# Shaping a minibinder for ComK

The target is the competence protein ComK from Robertmurraya.

Target sequence: MVLLECYIINSNTLYIYGVYDRNGKQCTIVKELEKTFFVDDSPLHILENSIKCIGYDLKGAMSSAKWILGGEIHMPPVMINPLQGICLFSDKSAKNDDTIWFNPVHIVRTLSYKKKTYIEFTNGTTFIIHCSILAFNTKLQNAMQLRNITTEMGKNPRSMLMILDPNKRKPGSNPKKRKK

Starting binder sequence: MRYRFDDFDVKLPPGTDIIGTDPQDDFEIIQVYNEDTDDYTVYVIYEDGGELEIYEFYLSRRRRR

Modelled complex:
Amino acid sequence: MVLLECYIINSNTLYIYGVYDRNGKQCTIVKELEKTFFVDDSPLHILENSIKCIGYDLKGAMSSAKWILGGEIHMPPVMINPLQGICLFSDKSAKNDDTIWFNPVHIVRTLSYKKKTYIEFTNGTTFIIHCSILAFNTKLQNAMQLRNITTEMGKNPRSMLMILDPNKRKPGSNPKKRKK
Amino acid sequence: MRYRFDDFDVKLPPGTDIIGTDPQDDFEIIQVYNEDTDDYTVYVIYEDGGELEIYEFYLSRRRRR
């Protein structure tokens, strides 16, 4: 078995999570569409390194997500690579030992069974978590929304105006009709 | 409980439920839950030099032993 010493999150990444050996050393299991890797590094370090490779950091990514999505989101999704549209979300706070980070573009559907959430991916595999389906799907929806907004800003810079629109700052303003 | 990997039988603790398997070219990951201990364990299983290797990993660093 070969351990990778580093990993950069990419479009094939389905999910990542940390595991601990008997001595408390953390490694990461990375599931991609066709392969699984064991990485001799923590999930948070992999996230941070993946974000640093494109020129920013995890704290900035979290702050940006909250700002774009409206500021009230607990445990916001994270744009890992806006150029490739790679966005991850977690099932619980990043501070927990057992937090799992998911790539929403690979999730086909979720099912609730016996107080667990079953997650089905595009490659036909499943993953089971102890998270309510409502809580999980809310985070999934936030991640897809963040990804969609970020992708739209890249295609049409005027879409940023919805976030900075002065009408959102003045109650009672009439929406303007869109010109063709 | 026994789990079959290639020509080997892998002995797992009593009360073990296999909740996921992930076969790869040169190793296999087995996710298990034990109802008696209320614990999750990840086994990484591979063959090295004709010998079966089994590594245990835990989802929390405060593993009780």
């Amino acid at each position: 078995m070969v351990l990778l010493e580093c990993y950069i999150i990419n479009s094939n990444t389905l999910y990542i999570y940390g595991v601990y050996d008997r001595n408390g050393k953390q490694c990461t299991i990375v599931k991609e569409l066709e392969k699984t890797f064991f990485v001799d590094d923590s999930p948070l370090h992999i996230l941070e390194n993946s974000i640093k490779c494109i020129g920013y950091d995890l704290k900035g990514a979290m702050s940006s997500a909250k700002w774009i999505l409206g500021g009230e989101i607990h445990m916001p999704p994270v744009m890992i690579n806006p150029l490739q549209g790679i966005c991850l979300f977690s099932d619980k706070s990043a501070k927990n030992d057992d937090t799992i980070w998911f790539n929403p573009v690979h999730i086909v559907r979720t099912l609730s069974y016996k107080k667990k959430t079953y997650i089905e991916f595009t490659n036909g595999t499943t993953f089971i978590i102890h998270c309510s389906i409502l809580a999980f799907n809310t985070k999934l929806q936030n991640a897809m929304q963040l990804r969609n907004i970020t992708t739209e800003m890249g295609k049409n810079p005027r879409s940023m105006l919805m976030i900075l629109d002065p009408n959102k700052r003045k109650p009672g303003s009439n929406p303007k009709k869109r010109k063709k | 409980m026994r789990y079959r990997f290639d020509d080997f039988d892998v002995k797992l603790p009593p009360g073990t439920d296999i909740i996921g398997t992930d076969p790869q070219d040169d190793f296999e990951i087995i996710q298990v839950y034990n109802e008696d201990t209320d614990d999750y364990t990840v086994y990484v299983i591979y063959e090295d030099g004709g010998e079966l290797e089994i590594y245990e990993f835990y989802l929390s660093r405060r593993r009780r032993r």

Every structure and binding effect described here is computed, and none has been measured.

## The strand beside target I128

Is there any binding benefit from the binder mutations I19L and Y40H? Yes, a predicted benefit, and this mutant becomes the incumbent, the design to beat. Binder I19 only grazes target I128, whereas L19 rests against I128 and H130 and makes a backbone-to-backbone hydrogen bond with I128. Binder H40 keeps little of Y40's contact with target H130. Closer strand pairing may explain the gain, though the mutations arrive together and packing also shifts elsewhere.

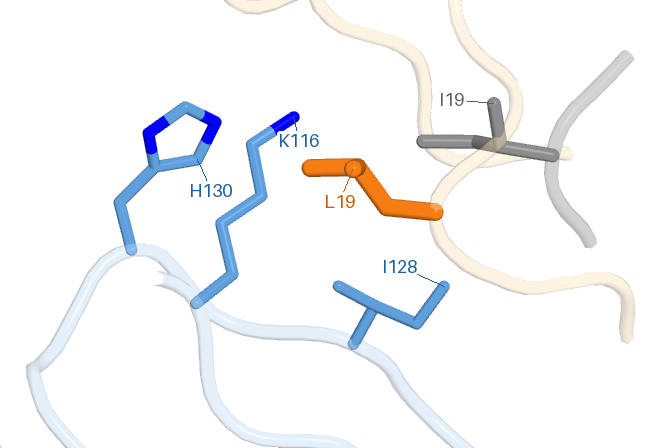
I19L beside target K116, I128 and H130, with the old side chain in gray, the new one in orange and target residues in blue. Dashes in these pictures mark polar contacts in a single prediction; only those that persist from model to model count as bonds in the text.

## The loops and their neighboring strands

Is the Q24T mutant worse at binding than the incumbent? Yes, it is predicted to be far worse. Binder Q24 reaches from a loop to lie against target T36 and hydrogen-bond with it, backbone included. With threonine, no reliable bound arrangement emerges. The shorter side chain plausibly cannot span the gap.

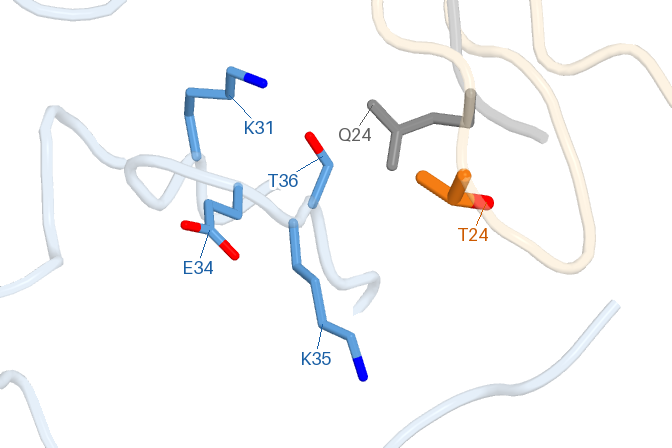
Q24T near target K31, E34, K35 and T36.

What is the predicted effect of S60G on binding? Positive, so G60 is carried forward. Serine in this binder loop only brushes target Y20 and D97, and glycine brushes those and D98. Elsewhere, binder Q24 gains packing against target K35 and loses a hydrogen bond to T36. These contacts don't explain the gain, though glycine's flexible backbone might help the loop settle.

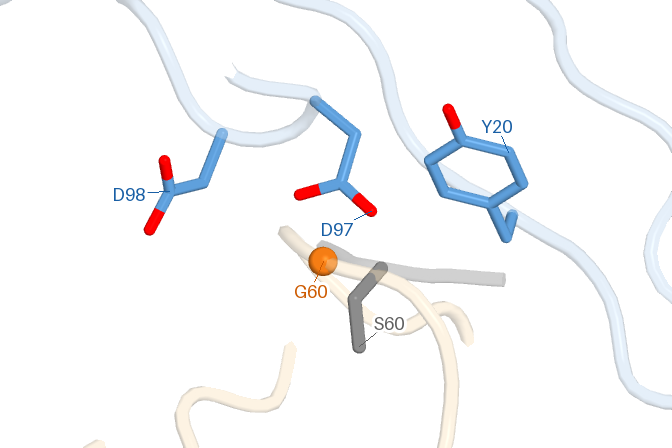
S60G near target Y20, D97 and D98.

Would D22Q make a stronger or a weaker candidate? Much weaker, by prediction. Binder D22 sits on a strand, forming a salt bridge with target K31 and a hydrogen bond with T36. The mutant cannot be placed on ComK with confidence. Glutamine can still hydrogen-bond, but it is longer and neutral, which suggests that a short, negatively charged side chain suits this spot.

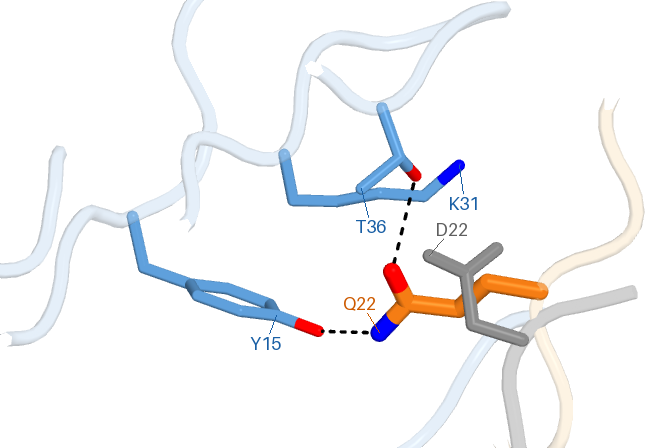
D22Q near target Y15, K31 and T36.

Should we worry about combining L19H, Y33I and E35N? Yes, binding is predicted to worsen sharply. In the incumbent, L19 pairs with target I128, Y33 leans on target H130, and E35 forms a salt bridge with target K116. The mutant has no dependable pose. A more polar side chain, a lost ring and a lost charge could each contribute.

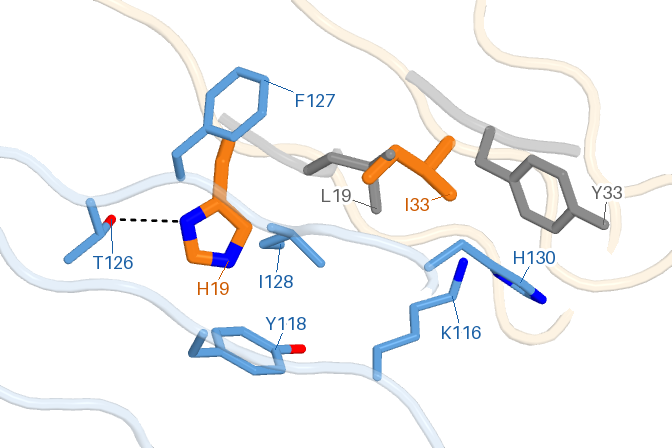
L19H and Y33I near target K116, Y118, T126, F127, I128 and H130.

Does Q24W bring any binding benefit? None: it is a large predicted liability. Binder Q24 lies against target K35 and T36 and hydrogen-bonds to the T36 backbone, while tryptophan merely skims E34 and T36. The backbone bond between binder L19 and target I128 also disappears. The bulky ring seems to unsettle the interface well beyond its own loop.

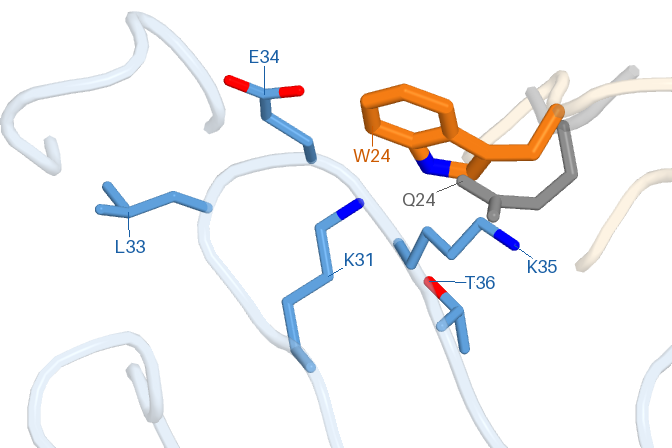
Q24W near target K31, L33, E34, K35 and T36.

## The surface around target Y17 and V19

Does a mutant with L19S, F57Y and G60N bind worse than the incumbent? Yes, far worse in the prediction, with no trustworthy complex to inspect. Serine removes the hydrophobic bulk that binder L19 sets against target I128. Tyrosine adds a hydroxyl where binder F57 meets target V19, Y20, D21, C27 and F38, and asparagine replaces the helpful loop glycine. Their shares of the loss can't be separated.

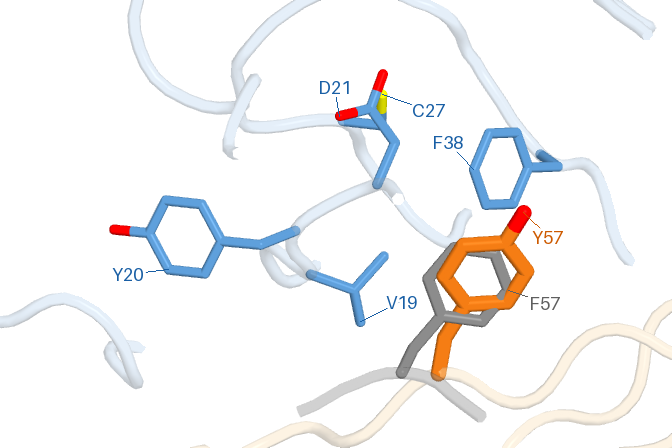
F57Y among target V19, Y20, D21, C27 and F38.

What does V42T do to predicted binding? Negative, and strongly so. Binder V42 presses against target V19, whereas threonine makes only glancing contact with Y17, V19 and I29. Binder L19 also loses its backbone bond to target I128, and binder R61 its packing on target Y20. Since threonine has nearly valine's shape, the likely problem is a hydroxyl in a hydrophobic patch.

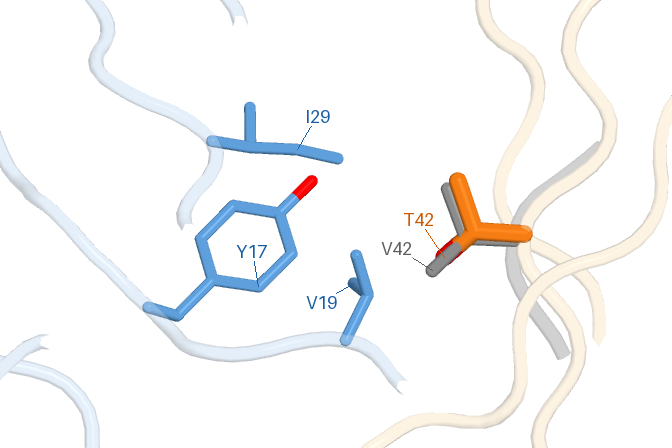
V42T near target Y17, V19 and I29.

Would G20Q with Q31P give a stronger or a weaker binder? A far weaker one, the computation suggests. Binder G20 lightly touches target T126 and F127, while binder Q31 hydrogen-bonds to target Y17 and rests on F127. The mutant finds no convincing placement. Proline lacks a backbone NH and often disrupts strands, making it a reasonable suspect, but G20Q could also matter.

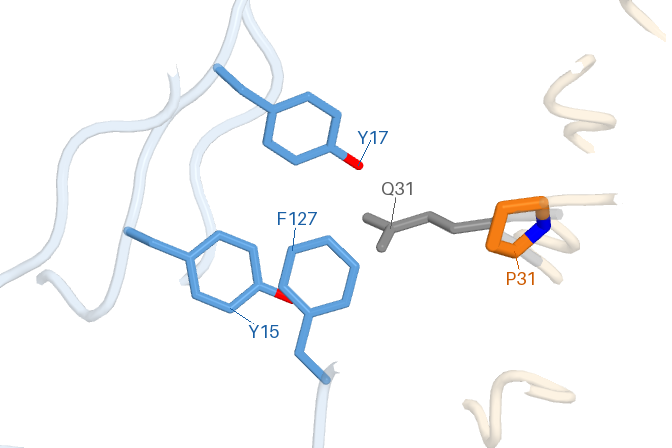
Q31P near target Y15, Y17 and F127, with the mutant laid onto the earlier design's pose.

## The polar contacts at target K31 and T36

Is there reason to worry about D22R, Q24F and E35D together? Yes, binding is expected to fall steeply, and no reliable pose is found. Arginine puts a positive charge where binder D22 pairs with target K31. Phenylalanine cannot supply binder Q24's hydrogen bond to target T36, and aspartate shortens binder E35's reach toward target K116. Any or all of these could be responsible.

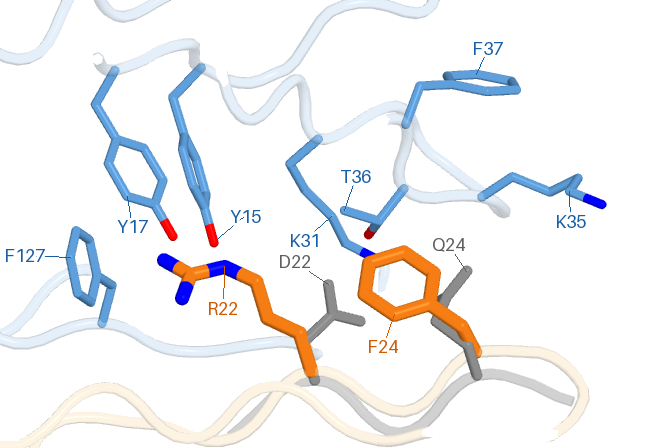
Q24F and D22R near target residues including K31, K35 and T36, with the mutant overlaid on the earlier design's pose.

Any binding benefit from Q24T, now that the incumbent carries G60? None, as it is again a major predicted liability. This time there is a pose to read: binder T24 scarcely reaches target T36, losing glutamine's backbone hydrogen bond there and its packing on K35. With the tryptophan result, this suggests the position needs both glutamine's length and its amide tip.

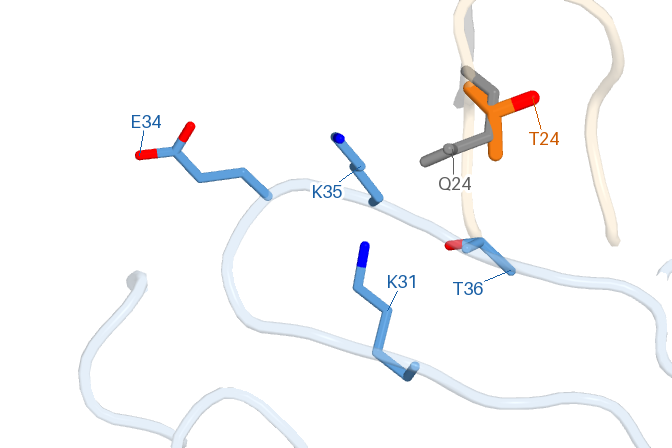
Q24T beside target K31, E34, K35 and T36.

## The strand beside target Y20

Is F57M worse at binding than the incumbent? No, it is predicted to be better, and it takes over. Binder M57 keeps the packing on target V19, Y20 and F38 while giving up D21 and C27. Binder Q31 now nestles against target Y17, and binder R61 hydrogen-bonds to the backbone of target G24. A flexible hydrophobic chain may fit this surface more comfortably than a rigid ring.

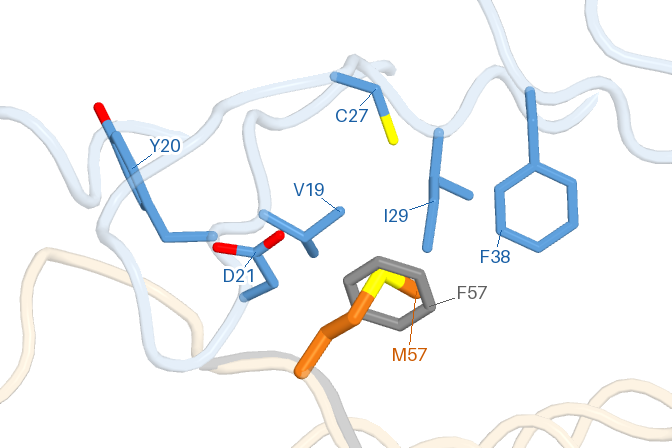
F57M among target V19, Y20, D21, C27, I29 and F38.

What verdict sums up the computed effect of L19A with M57F? Negative, by a wide margin. Alanine loses binder L19's packing on target F127 and I128, along with the backbone bond to I128. The restored F57 touches target D21 but lacks methionine's contact with F38. Undoing F57M probably accounts for part of the drop, and the loosened strand may account for more.

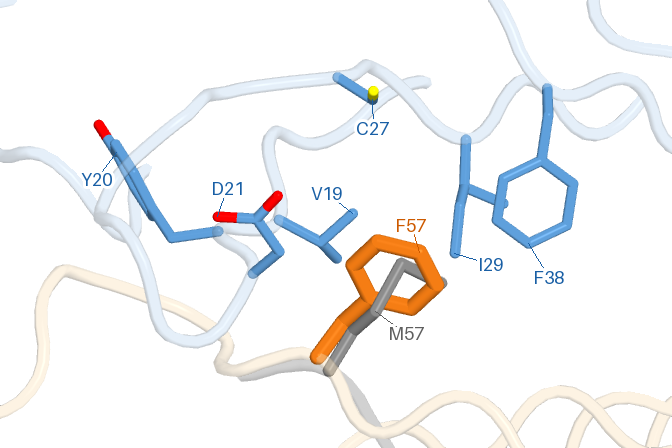
M57F among target V19, Y20, D21, C27, I29 and F38.

Would F27V, Y33R and Y58T yield a stronger or a weaker candidate? Much weaker, according to the prediction. In the incumbent, F27 covers target M1 and F38, Y33 meets target H130, and Y58 lies along target D21 and R22 while its backbone bonds to Y20. The mutant's placement is too uncertain to interpret. Losing these aromatic rings probably costs packing, but no single mutation can be blamed.

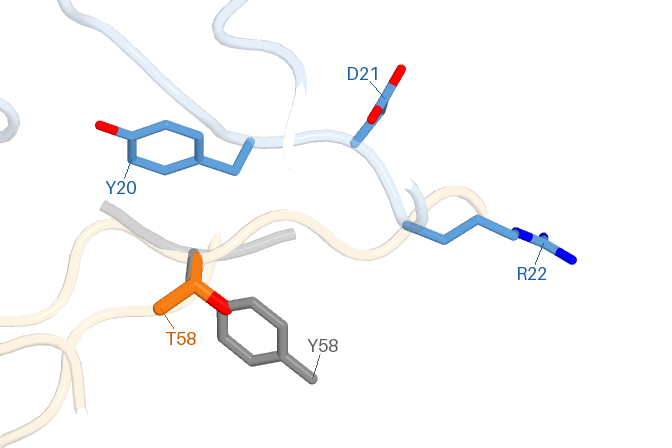
Y58T near target Y20, D21 and R22.

## The sheet facing target F127 and H130

Should the combination of D17E, G20M and Q31V worry us? No, it is predicted to enhance binding, and all three are kept. Binder D17 has no lasting target contact, but the longer E17 forms a salt bridge with target K116. Binder M20 settles onto target F127, which glycine hardly touched. Binder V31 retains the packing on target Y17 and F127 without glutamine's hydrogen bond to Y17, and binder R61 loses its bond to target G24. The new contacts seem to outweigh the losses, with credit going to the set.

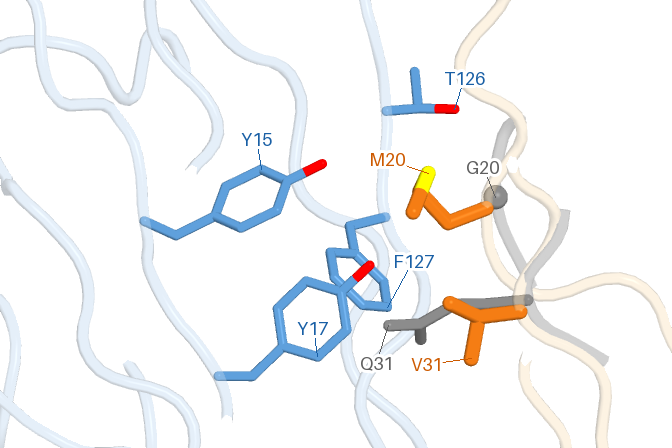
Q31V and G20M near target Y15, Y17, T126 and F127.

Does V32I offer any binding benefit? No predicted benefit and no harm, so the incumbent stays. Neither side chain makes steady contact with ComK, which may be why an extra methylene matters so little. The neighboring binder V31 loses its packing on target Y17 at no evident cost.

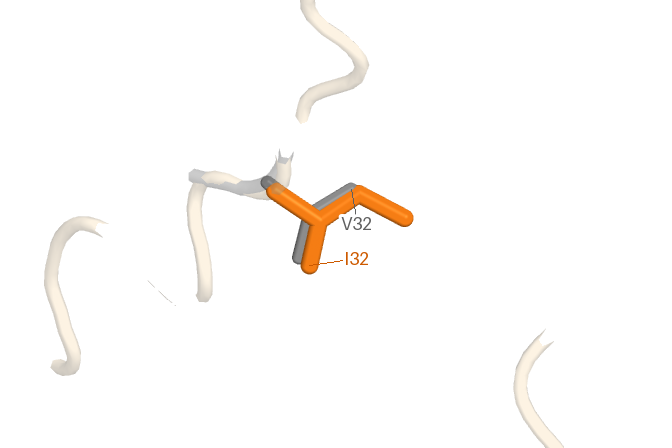
V32I, with no target residue close enough to be drawn.

Is the mutant with H40K and Y58F worse at binding than the incumbent? No, they are predicted to be comparable, and neither mutation is adopted. Binder F58 preserves tyrosine's backbone bond to target Y20 and its packing on D21 and R22, so the hydroxyl looks dispensable. Binder K40 still rests on target H130 but approaches the like charge of target K92, while binder L19 gains contact with H130. Small effects may be cancelling.

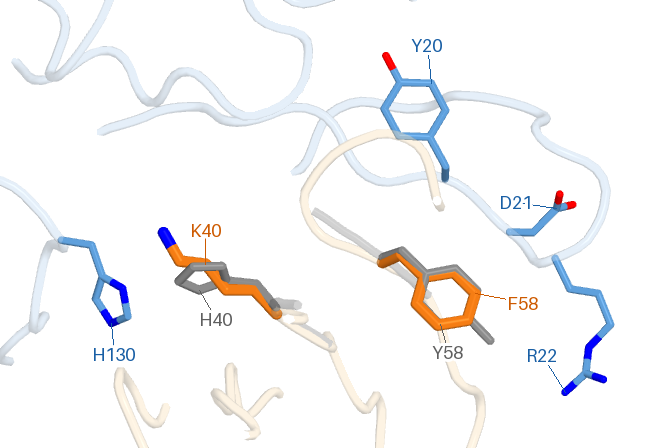
Y58F and H40K near target Y20, D21, R22 and H130.

## The whole interface

The best design carries D17E, I19L, G20M, Q31V, Y40H, F57M and S60G. It is predicted to bind far better than the starting design, and its interface is modelled with confidence.

Final binder sequence: MRYRFDDFDVKLPPGTEILMTDPQDDFEIIVVYNEDTDDHTVYVIYEDGGELEIYEMYLGRRRRR

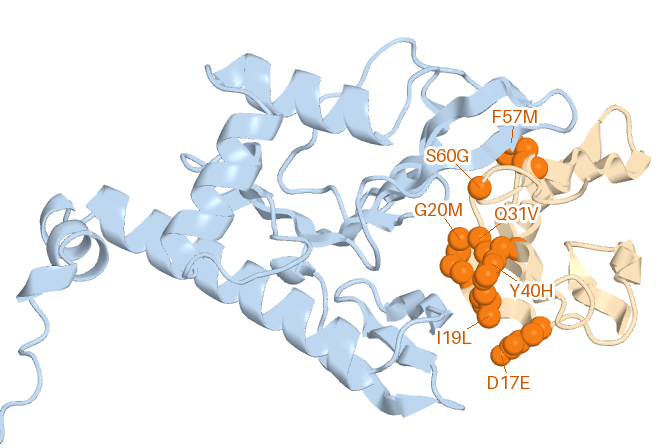
The final complex, with the target in pale blue, the binder in pale orange and side chains that differ from the start as orange spheres.

The predictions favor a binder that pairs its backbone with ComK in two places, position 19 with target I128 and position 58 with target Y20. Leucine suits the first, and an aromatic ring appears to suit the second. They also favor hydrophobic side chains across the sheet: binder V42 on target V19, flexible M57 on target V19, Y20 and F38, and M20 and V31 around target F127.

Among the binder's polar residues, the predictions favor D22 facing target K31 and Q24 reaching the backbone of target T36. Binder E17 adds a salt bridge to target K116, though its benefit is seen only alongside M20 and V31. Glycine is preferred to serine at binder position 60.

The changes to avoid are adding a hydroxyl at binder position 42, neutralizing D22, and replacing Q24 with something short or bulky. Mutants with several changes also caution, less directly, against a small or polar residue at 19, proline at 31, and stripping the aromatic rings from 27, 33 and 58.